Designing a minibinder against an OmpA-like domain

This site asks a binder to cover a helical surface where small hydrophobic side chains lie among amides and charges of both signs. Burying the nonpolar parts is favorable, but polar groups that give up water need new partners. The target is an OmpA-like domain-containing protein from an Acidobacteriota bacterium, possibly a single domain of it.

Target sequence: MENIKLTIATLCIILIWAGHSFAQNPPKFDEFGDVNCEDEMARLDNLAVQLQTDPGTVGHIIVYGGRFGRRGEARARASRIKTYLVKTRGVDASRILTIDGGYRENLAVEIWMWPRSVGVPKASPTVELKDVRFKKGKIKKRDYYHCGEMY

Starting binder, 65 residues: MRRIRFKSRSGRRLGRFLSGIILDALRKHGRLSEEVIERIMAPVRRRSSDESDIRAVRAFLRALA

The predicted pose of the binder on its target:
Amino acid sequence: MENIKLTIATLCIILIWAGHSFAQNPPKFDEFGDVNCEDEMARLDNLAVQLQTDPGTVGHIIVYGGRFGRRGEARARASRIKTYLVKTRGVDASRILTIDGGYRENLAVEIWMWPRSVGVPKASPTVELKDVRFKKGKIKKRDYYHCGEMY
Amino acid sequence: MRRIRFKSRSGRRLGRFLSGIILDALRKHGRLSEEVIERIMAPVRRRSSDESDIRAVRAFLRALA
């Protein structure tokens, strides 16, 4: 029951909603934090489908490290995302471009799907490097594998 | 309507399965005719008995067409 209402409400909201800018540049395609792998894959699948329906577009993946995250976590996440789209879903590698977003309070991913002619979206960090407090320890190899490998 | 999200594990598996089928169909046919949409809907119906989910999936496929 609740899942049905959420699905319908999401469908009603997605097409029009509120995050749309009326400027010439297309609005942000998606944004999410450190979601689980299944949620991430679902969002990436939506992007893959839309890239297929709009062949002149590029998916720009801006990844932000968290203020209290591990060093290198944003680069690893960007690599995992691109690997899934290219290797698992067959998206042309030239249509997925990753961007170092700098830092925010929490690890975050922005997806912008823009026509090639529009150019490259700009990152919007909110935390300066000097204010980042990296956790100790290395990023574990298992956490960097693309989500498609898990299934 | 540009995307579908499922909260349950079974629904998320259906979503990943559906994504693969949609991508294959778009690459093969260029767009999703009503005939192709109904072919995609057969395995969806076998995996879900929830009519509102089935209606939402069909609506999503038509929006892609």

All structures and binding effects here are computed, and none has been tested by experiment. Changes are always in the binder, and each design is built on and compared with the best design so far.

The first design changes serine 19 to aspartate, leucine 23 to isoleucine and leucine 64 to phenylalanine. Ser19 hydrogen-bonds to the target's Asp45, Leu23 nestles among its Ala48, Val49, Gln52 and Arg89, and Leu64 rests on its Val49. The result is a far poorer predicted binder, with no reliable placement. Aspartate facing aspartate is a plausible cause, though the other changes may contribute.

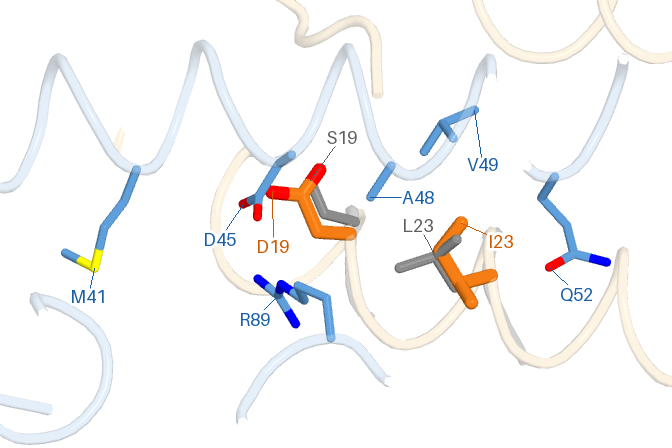
Leucine 23 to isoleucine and serine 19 to aspartate, overlaid on the earlier pose near target Asp45 and Val49, with old side chains gray, new ones orange and target residues blue. Here and below, any dashes link polar atoms that lie close in one sampled model; some don't hold up in repeat predictions, and the text doesn't count them.

Next come isoleucine 4 to valine and leucine 26 to lysine. Ile4 grazes the target's Asn46, while Leu26 lies against its Gln52 and Thr53. Binding is far less likely by the model, which finds no convincing pose. Lysine may bring charge where a nonpolar contact is needed, but it is not tested alone.

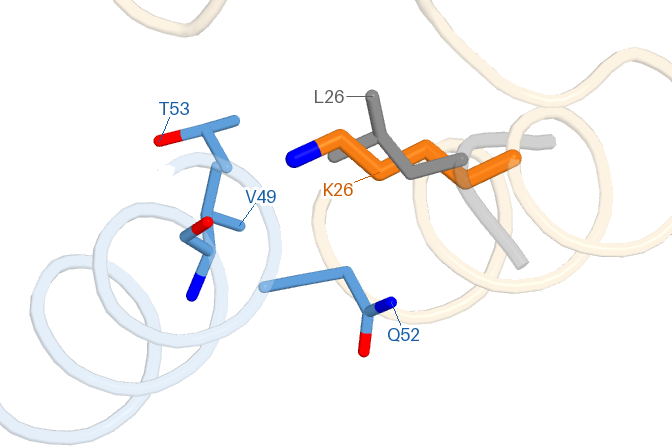
Leucine 26 to lysine, overlaid on the earlier pose beside target Val49, Gln52 and Thr53.

Arginine 27 to lysine is paired with leucine 64 to phenylalanine. Arg27 hydrogen-bonds to the target's Gln52 and Arg89 backbone, and Leu64 meets its Val49. This design is far inferior by the score, and its placement is uncertain. Lysine keeps the charge but may be unable to bridge partners as arginine's branched tip does; the phenylalanine is also suspect.

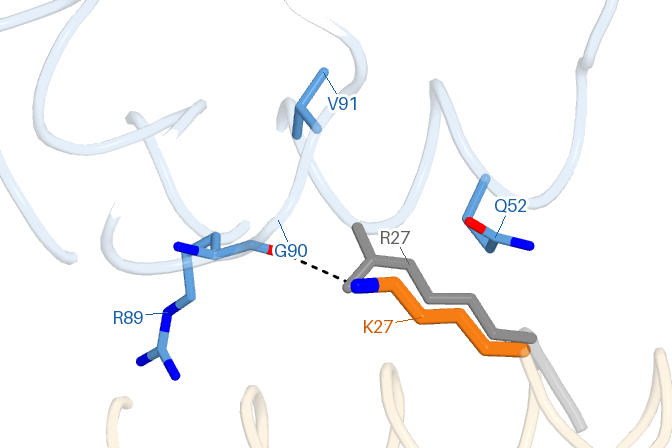
Arginine 27 to lysine, near target Gln52, Arg89 and Gly90.

Methionine 1 to glutamine alters a terminal residue with no persistent target contact. Predicted binding is about the same. Glutamine finds no steady partner either, and the change is dropped.

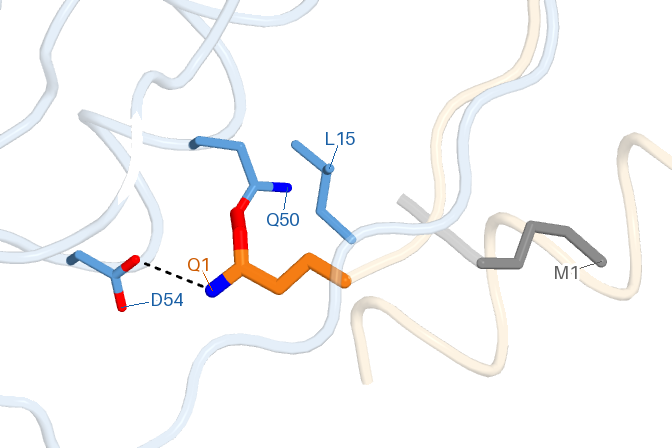
Methionine 1 to glutamine, with the old binder overlaid on the new pose, near target Gln50 and Asp54.

Arginine 5 to glycine accompanies leucine 23 to glutamate. Arg5 forms a salt bridge with the target's Asp39 and sits near its Arg43; Leu23 covers the patch around its Val49. A far weaker binder is expected, and no dependable pose emerges. Burying a carboxylate there is probably costly, and losing the salt bridge may add to it.

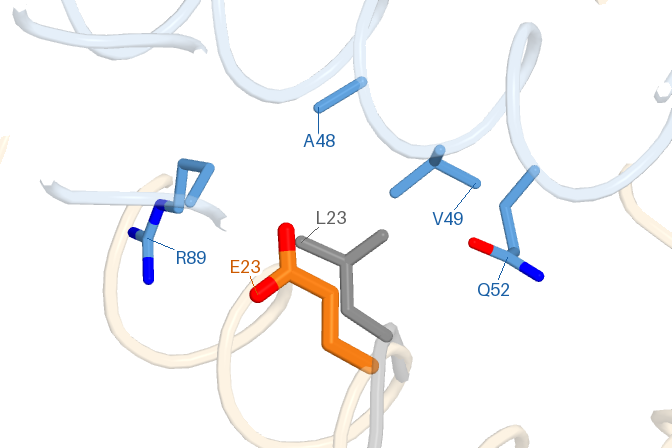
Leucine 23 to glutamate, overlaid on the earlier pose among target Ala48, Val49, Gln52 and Arg89.

Another design changes arginine 2 to methionine, arginine 3 to lysine and arginine 9 to tyrosine. Arg2 brushes the target's Phe29 and Asn46, Arg3 pairs with its Asp30 and leans on Asn46, and Arg9 skims its Glu38. The score is essentially level, so nothing is kept. In a shifted pose, Lys3 hydrogen-bonds to the target's Phe29 backbone and lies against Phe29 and Asn46, perhaps offsetting the lost salt bridge.

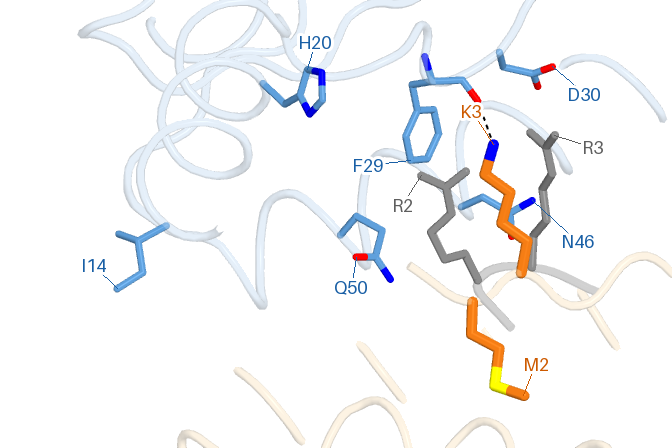
Arginine 3 to lysine and arginine 2 to methionine, near target Phe29, Asp30, Asn46 and Gln50.

Alanine 56 to isoleucine is tried with leucine 64 to phenylalanine. Ala56 has no regular target contact, and Leu64 touches the target's Val49. The pair gives a poorer predicted binder. The pose moves, with Phe64 reaching the target's Thr53 as well as Val49 and Ile56 remaining off the interface. The extra bulk may displace the binder.

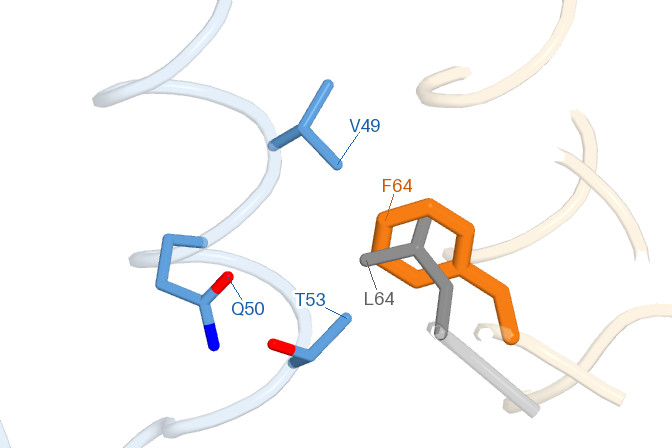
Leucine 64 to phenylalanine, beside target Val49, Gln50 and Thr53.

Arginine 2 to proline comes with phenylalanine 60 to tyrosine. Arg2 only brushes the target's Phe29 and Asn46, and Phe60 has no lasting contact. By the model, this design is more likely to bind, and both changes are carried forward. Pro2 grazes the target's Gln50, and Tyr60 its Asn46 and Val49. The binder's Met1 gains the target's Met113, Arg3 settles on Phe29 and away from Arg43, and Arg27 adds a hydrogen bond to the Gly90 backbone. Proline may steady the terminal loop, though credit cannot be divided.

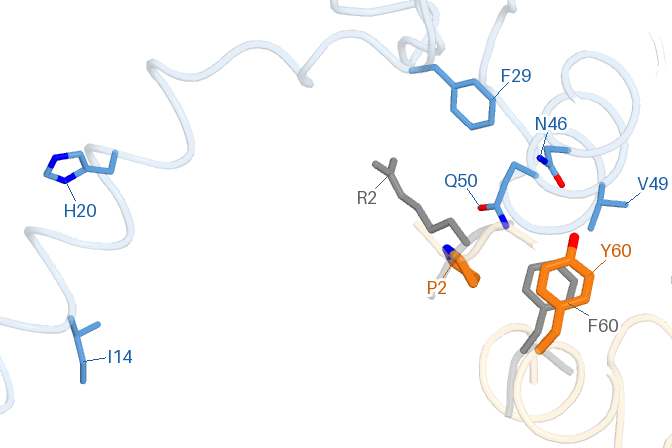
Arginine 2 to proline and phenylalanine 60 to tyrosine, near target Phe29, Asn46, Val49 and Gln50.

Arginine 3 to leucine is combined with isoleucine 4 to valine. Arg3 now binds the target's Phe29 backbone and Asp30, while Ile4 skims its Asn46. The design is inferior by the score. Both new residues make only glancing contact with Asn46, and the binder's Arg27 loses its bond to Gly90. Leucine's lack of a polar tip is a likely factor.

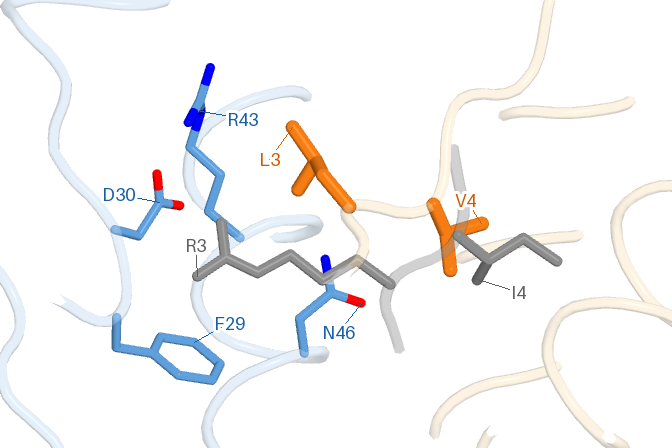
Arginine 3 to leucine and isoleucine 4 to valine, near target Phe29, Asp30 and Asn46.

Methionine 1 to threonine joins leucine 64 to tryptophan. Met1 lies against the target's Phe29, Gln50 and Met113, and Leu64 against its Val49. The model rates binding far less likely and cannot place the binder reliably. Tryptophan may be too large here, although the shorter threonine could also matter.

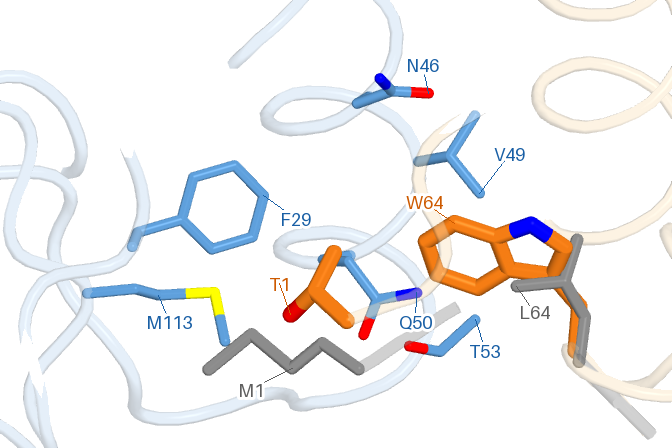
Methionine 1 to threonine and leucine 64 to tryptophan, overlaid on the earlier pose near target Phe29, Val49 and Met113.

The next design changes proline 2 to alanine, glycine 20 to glutamine and isoleucine 22 to alanine. Pro2 and Gly20 lightly touch the target's Gln50 and Arg89 respectively, and Ile22 covers its Val49. It is expected to be a far weaker binder and has no trustworthy pose. Uncovering Val49, crowding Arg89 or loosening the loop could each contribute.

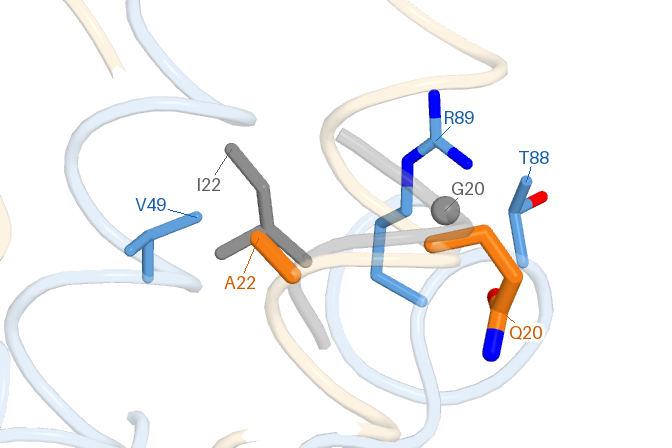
Glycine 20 to glutamine and isoleucine 22 to alanine, near target Val49, Thr88 and Arg89.

Methionine 1 to glutamine returns with isoleucine 4 to leucine. Met1 contacts the target's Phe29, Gln50 and Met113, and Ile4 grazes its Asn46. This is a better predicted binder, and both changes stay. Gln1 keeps Phe29 and Gln50, and the Leu4 backbone hydrogen-bonds to Asn46, although the binder's Arg12 stops leaning on the target's Glu38. A better-seated loop may explain the gain.

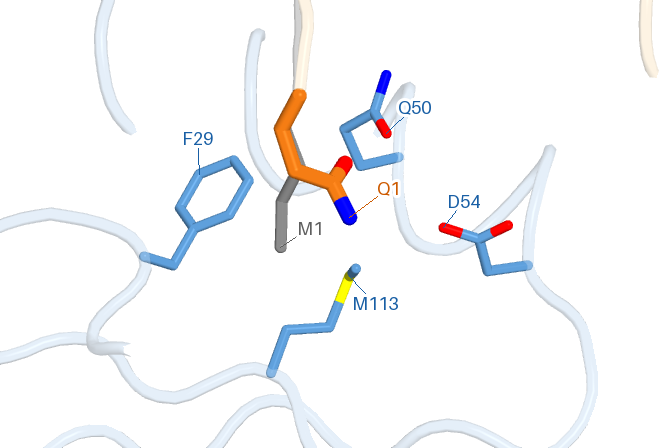
Methionine 1 to glutamine, near target Phe29, Gln50, Asp54 and Met113.

Glycine 15 to glutamine adds a side chain in the first helix, where Gly15 scarcely reaches the target's Asp45. The design is superior by the score and is adopted. Gln15 rests on the target's Ala42 and hydrogen-bonds to its backbone and to Asn46, while the binder's Arg9 closes onto Glu38. Glutamine apparently fills a gap with suitable polar groups, and it also favors helix more than glycine does.

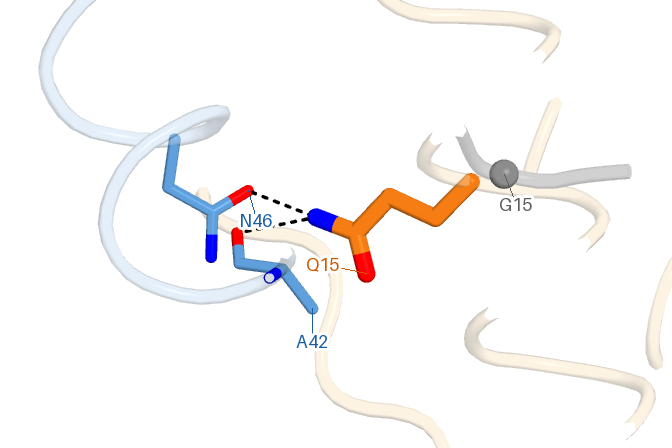
Glycine 15 to glutamine, beside target Ala42 and Asn46.

Glutamine 1 to glutamate is tested with arginine 27 to glutamine. Gln1 touches the target's Phe29 and Gln50, and Arg27 bonds to its Gln52 and the backbone of Arg89 and Gly90. Predicted binding is far poorer. Gln27 only brushes Gln52, and Glu1 keeps its contacts but sits near the target's Asp54. Lost hydrogen bonds and charge repulsion are both plausible causes.

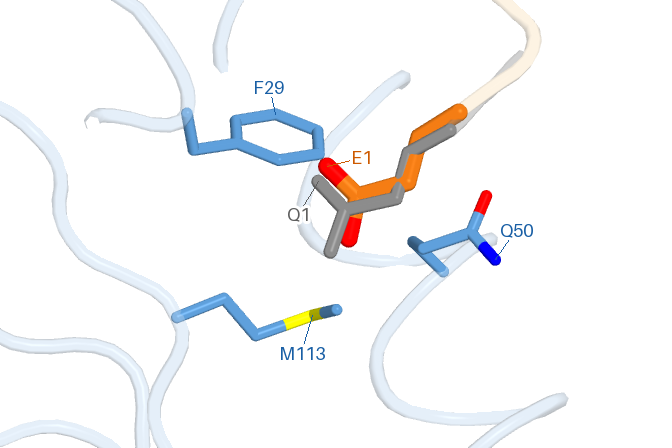
Glutamine 1 to glutamate, near target Phe29, Gln50 and Met113.

Isoleucine 21 to leucine, serine 49 to aspartate and alanine 56 to lysine all alter residues without steady target contacts. A stronger binder is expected, and all three are retained. The new residues also stay off the target, and a salt bridge that the binder's Arg5 had formed with the target's Asp30 disappears. The contacts do not explain this gain.

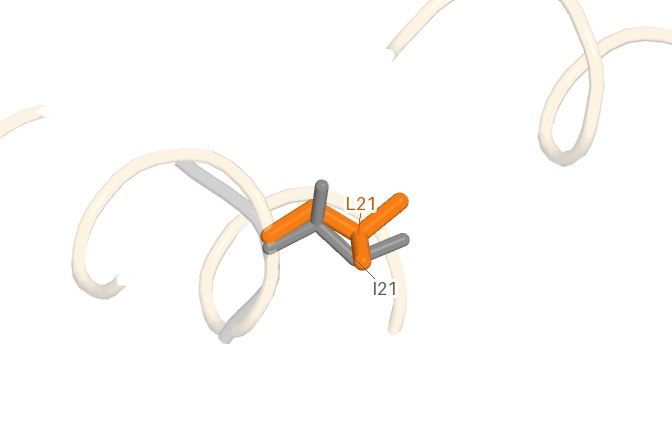
Isoleucine 21 to leucine, with no target residue close enough to show.

Tyrosine 60 to tryptophan enlarges a ring that skims the target's Asn46 and Val49. By the model, the design is far less likely to bind. Trp60 presses on Val49, and the binder's Arg5 regains the target's Asp30. These added contacts do not account for the loss; the larger ring may disturb the binder's own packing.

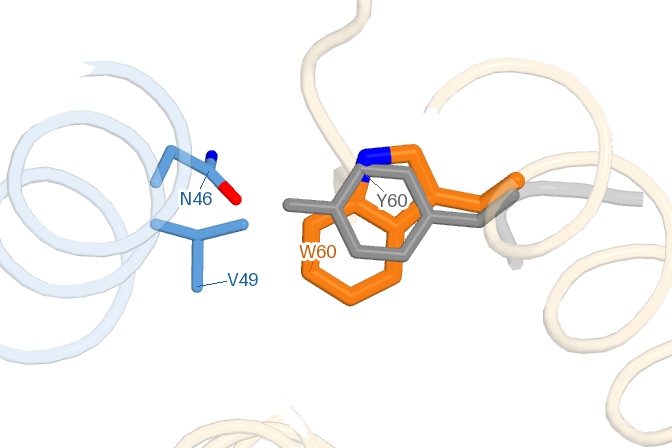
Tyrosine 60 to tryptophan, beside target Asn46 and Val49.

Glutamine 1 to lysine replaces a residue now loosely touching the target's Phe29, Gln50, Asp54 and Met113. The score hardly moves, and glutamine stays. Lys1 fits more closely and forms a salt bridge with Asp54, but ion pairs at a flexible terminus may be worth little.

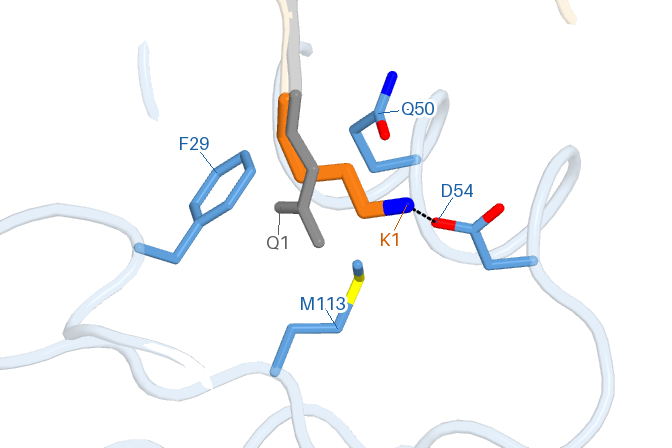
Glutamine 1 to lysine, near target Phe29, Gln50, Asp54 and Met113.

Leucine 4 to isoleucine reverts a residue whose backbone bonds to the target's Asn46. Predicted binding is comparable, and leucine is kept. Ile4 makes the same bond, suggesting that either side chain now supports this loop shape.

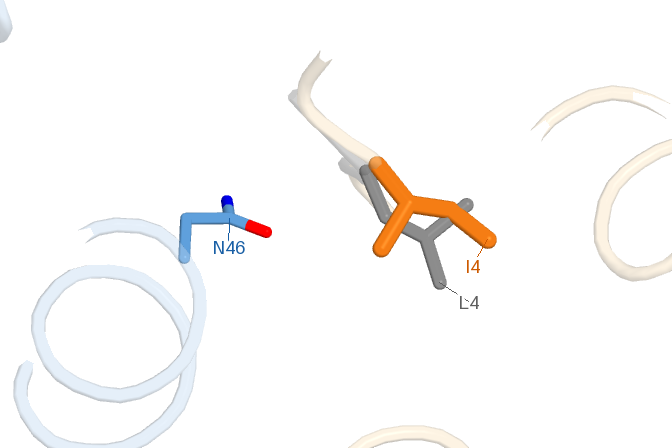
Leucine 4 to isoleucine, beside target Asn46.

Glutamine 1 to methionine, arginine 5 to valine and glutamine 15 to histidine are made together. Gln1 loosely contacts the target around Phe29, Arg5 lies near its Arg43, and Gln15 bonds to its Ala42 and Asn46. The design is about as likely to bind, by the model, and is not adopted. Met1 lies against the target's Phe29, Gln50 and Met113, and Val5 has no steady contact. His15 keeps the Ala42 packing and Asn46 bond, so it may preserve much of glutamine's role.

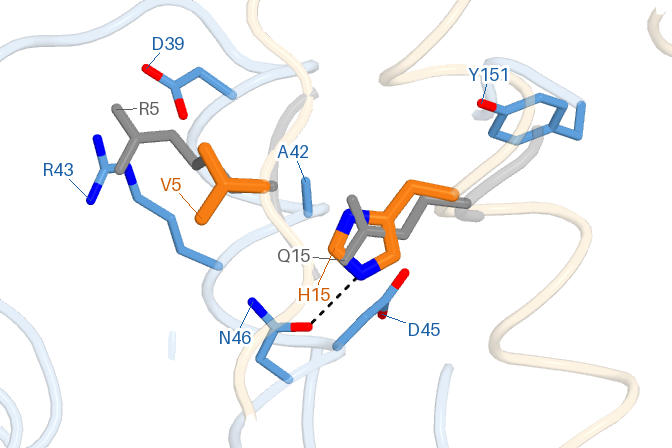
Glutamine 15 to histidine and arginine 5 to valine, near target Asp39, Ala42, Arg43 and Asn46.

The best design overall carries Gln1, Pro2, Leu4, Gln15, Leu21, Asp49, Lys56 and Tyr60. It is a far better predicted binder than the start, with a confidently modeled interface.

Final binder: QPRLRFKSRSGRRLQRFLSGLILDALRKHGRLSEEVIERIMAPVRRRSDDESDIRKVRAYLRALA

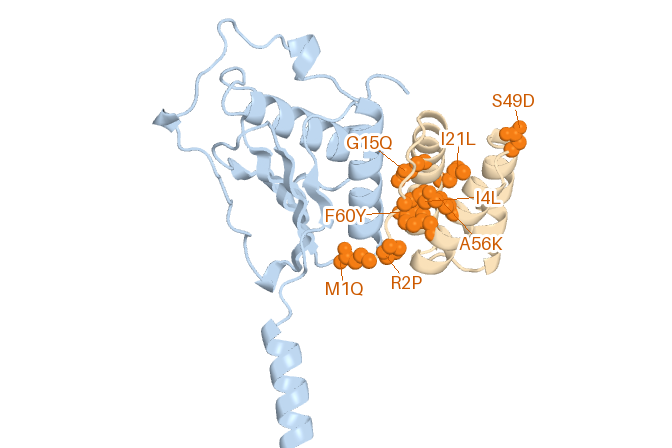
The final complex, with the target pale blue, the binder pale orange and side chains that differ from the start as orange spheres.

The predictions favor aliphatic binder residues at 22, 23, 26 and 64, covering the target's surface from Ala48 to Thr53. Polar partners flank them: Ser19 for the target's Asp45, glutamine or perhaps histidine at 15 for its Ala42 and Asn46, and Arg27 for its Gln52 and the backbone of Arg89 and Gly90. Binder Arg9, Arg12 and Arg16 extend the interface over the target's Glu38, Asp39 and Met41. In the terminal loop, position 3 appears to suit arginine or lysine reaching the target's Phe29, while position 1 tolerates glutamine, lysine and methionine.

The predictions disfavor tryptophan at 60. Less certainly, because these changes came with others, they argue against aromatics at 64, charges at 23 or 26, shortening Ile22, replacing Arg27, and acidic residues facing the target's Asp45 or Asp54.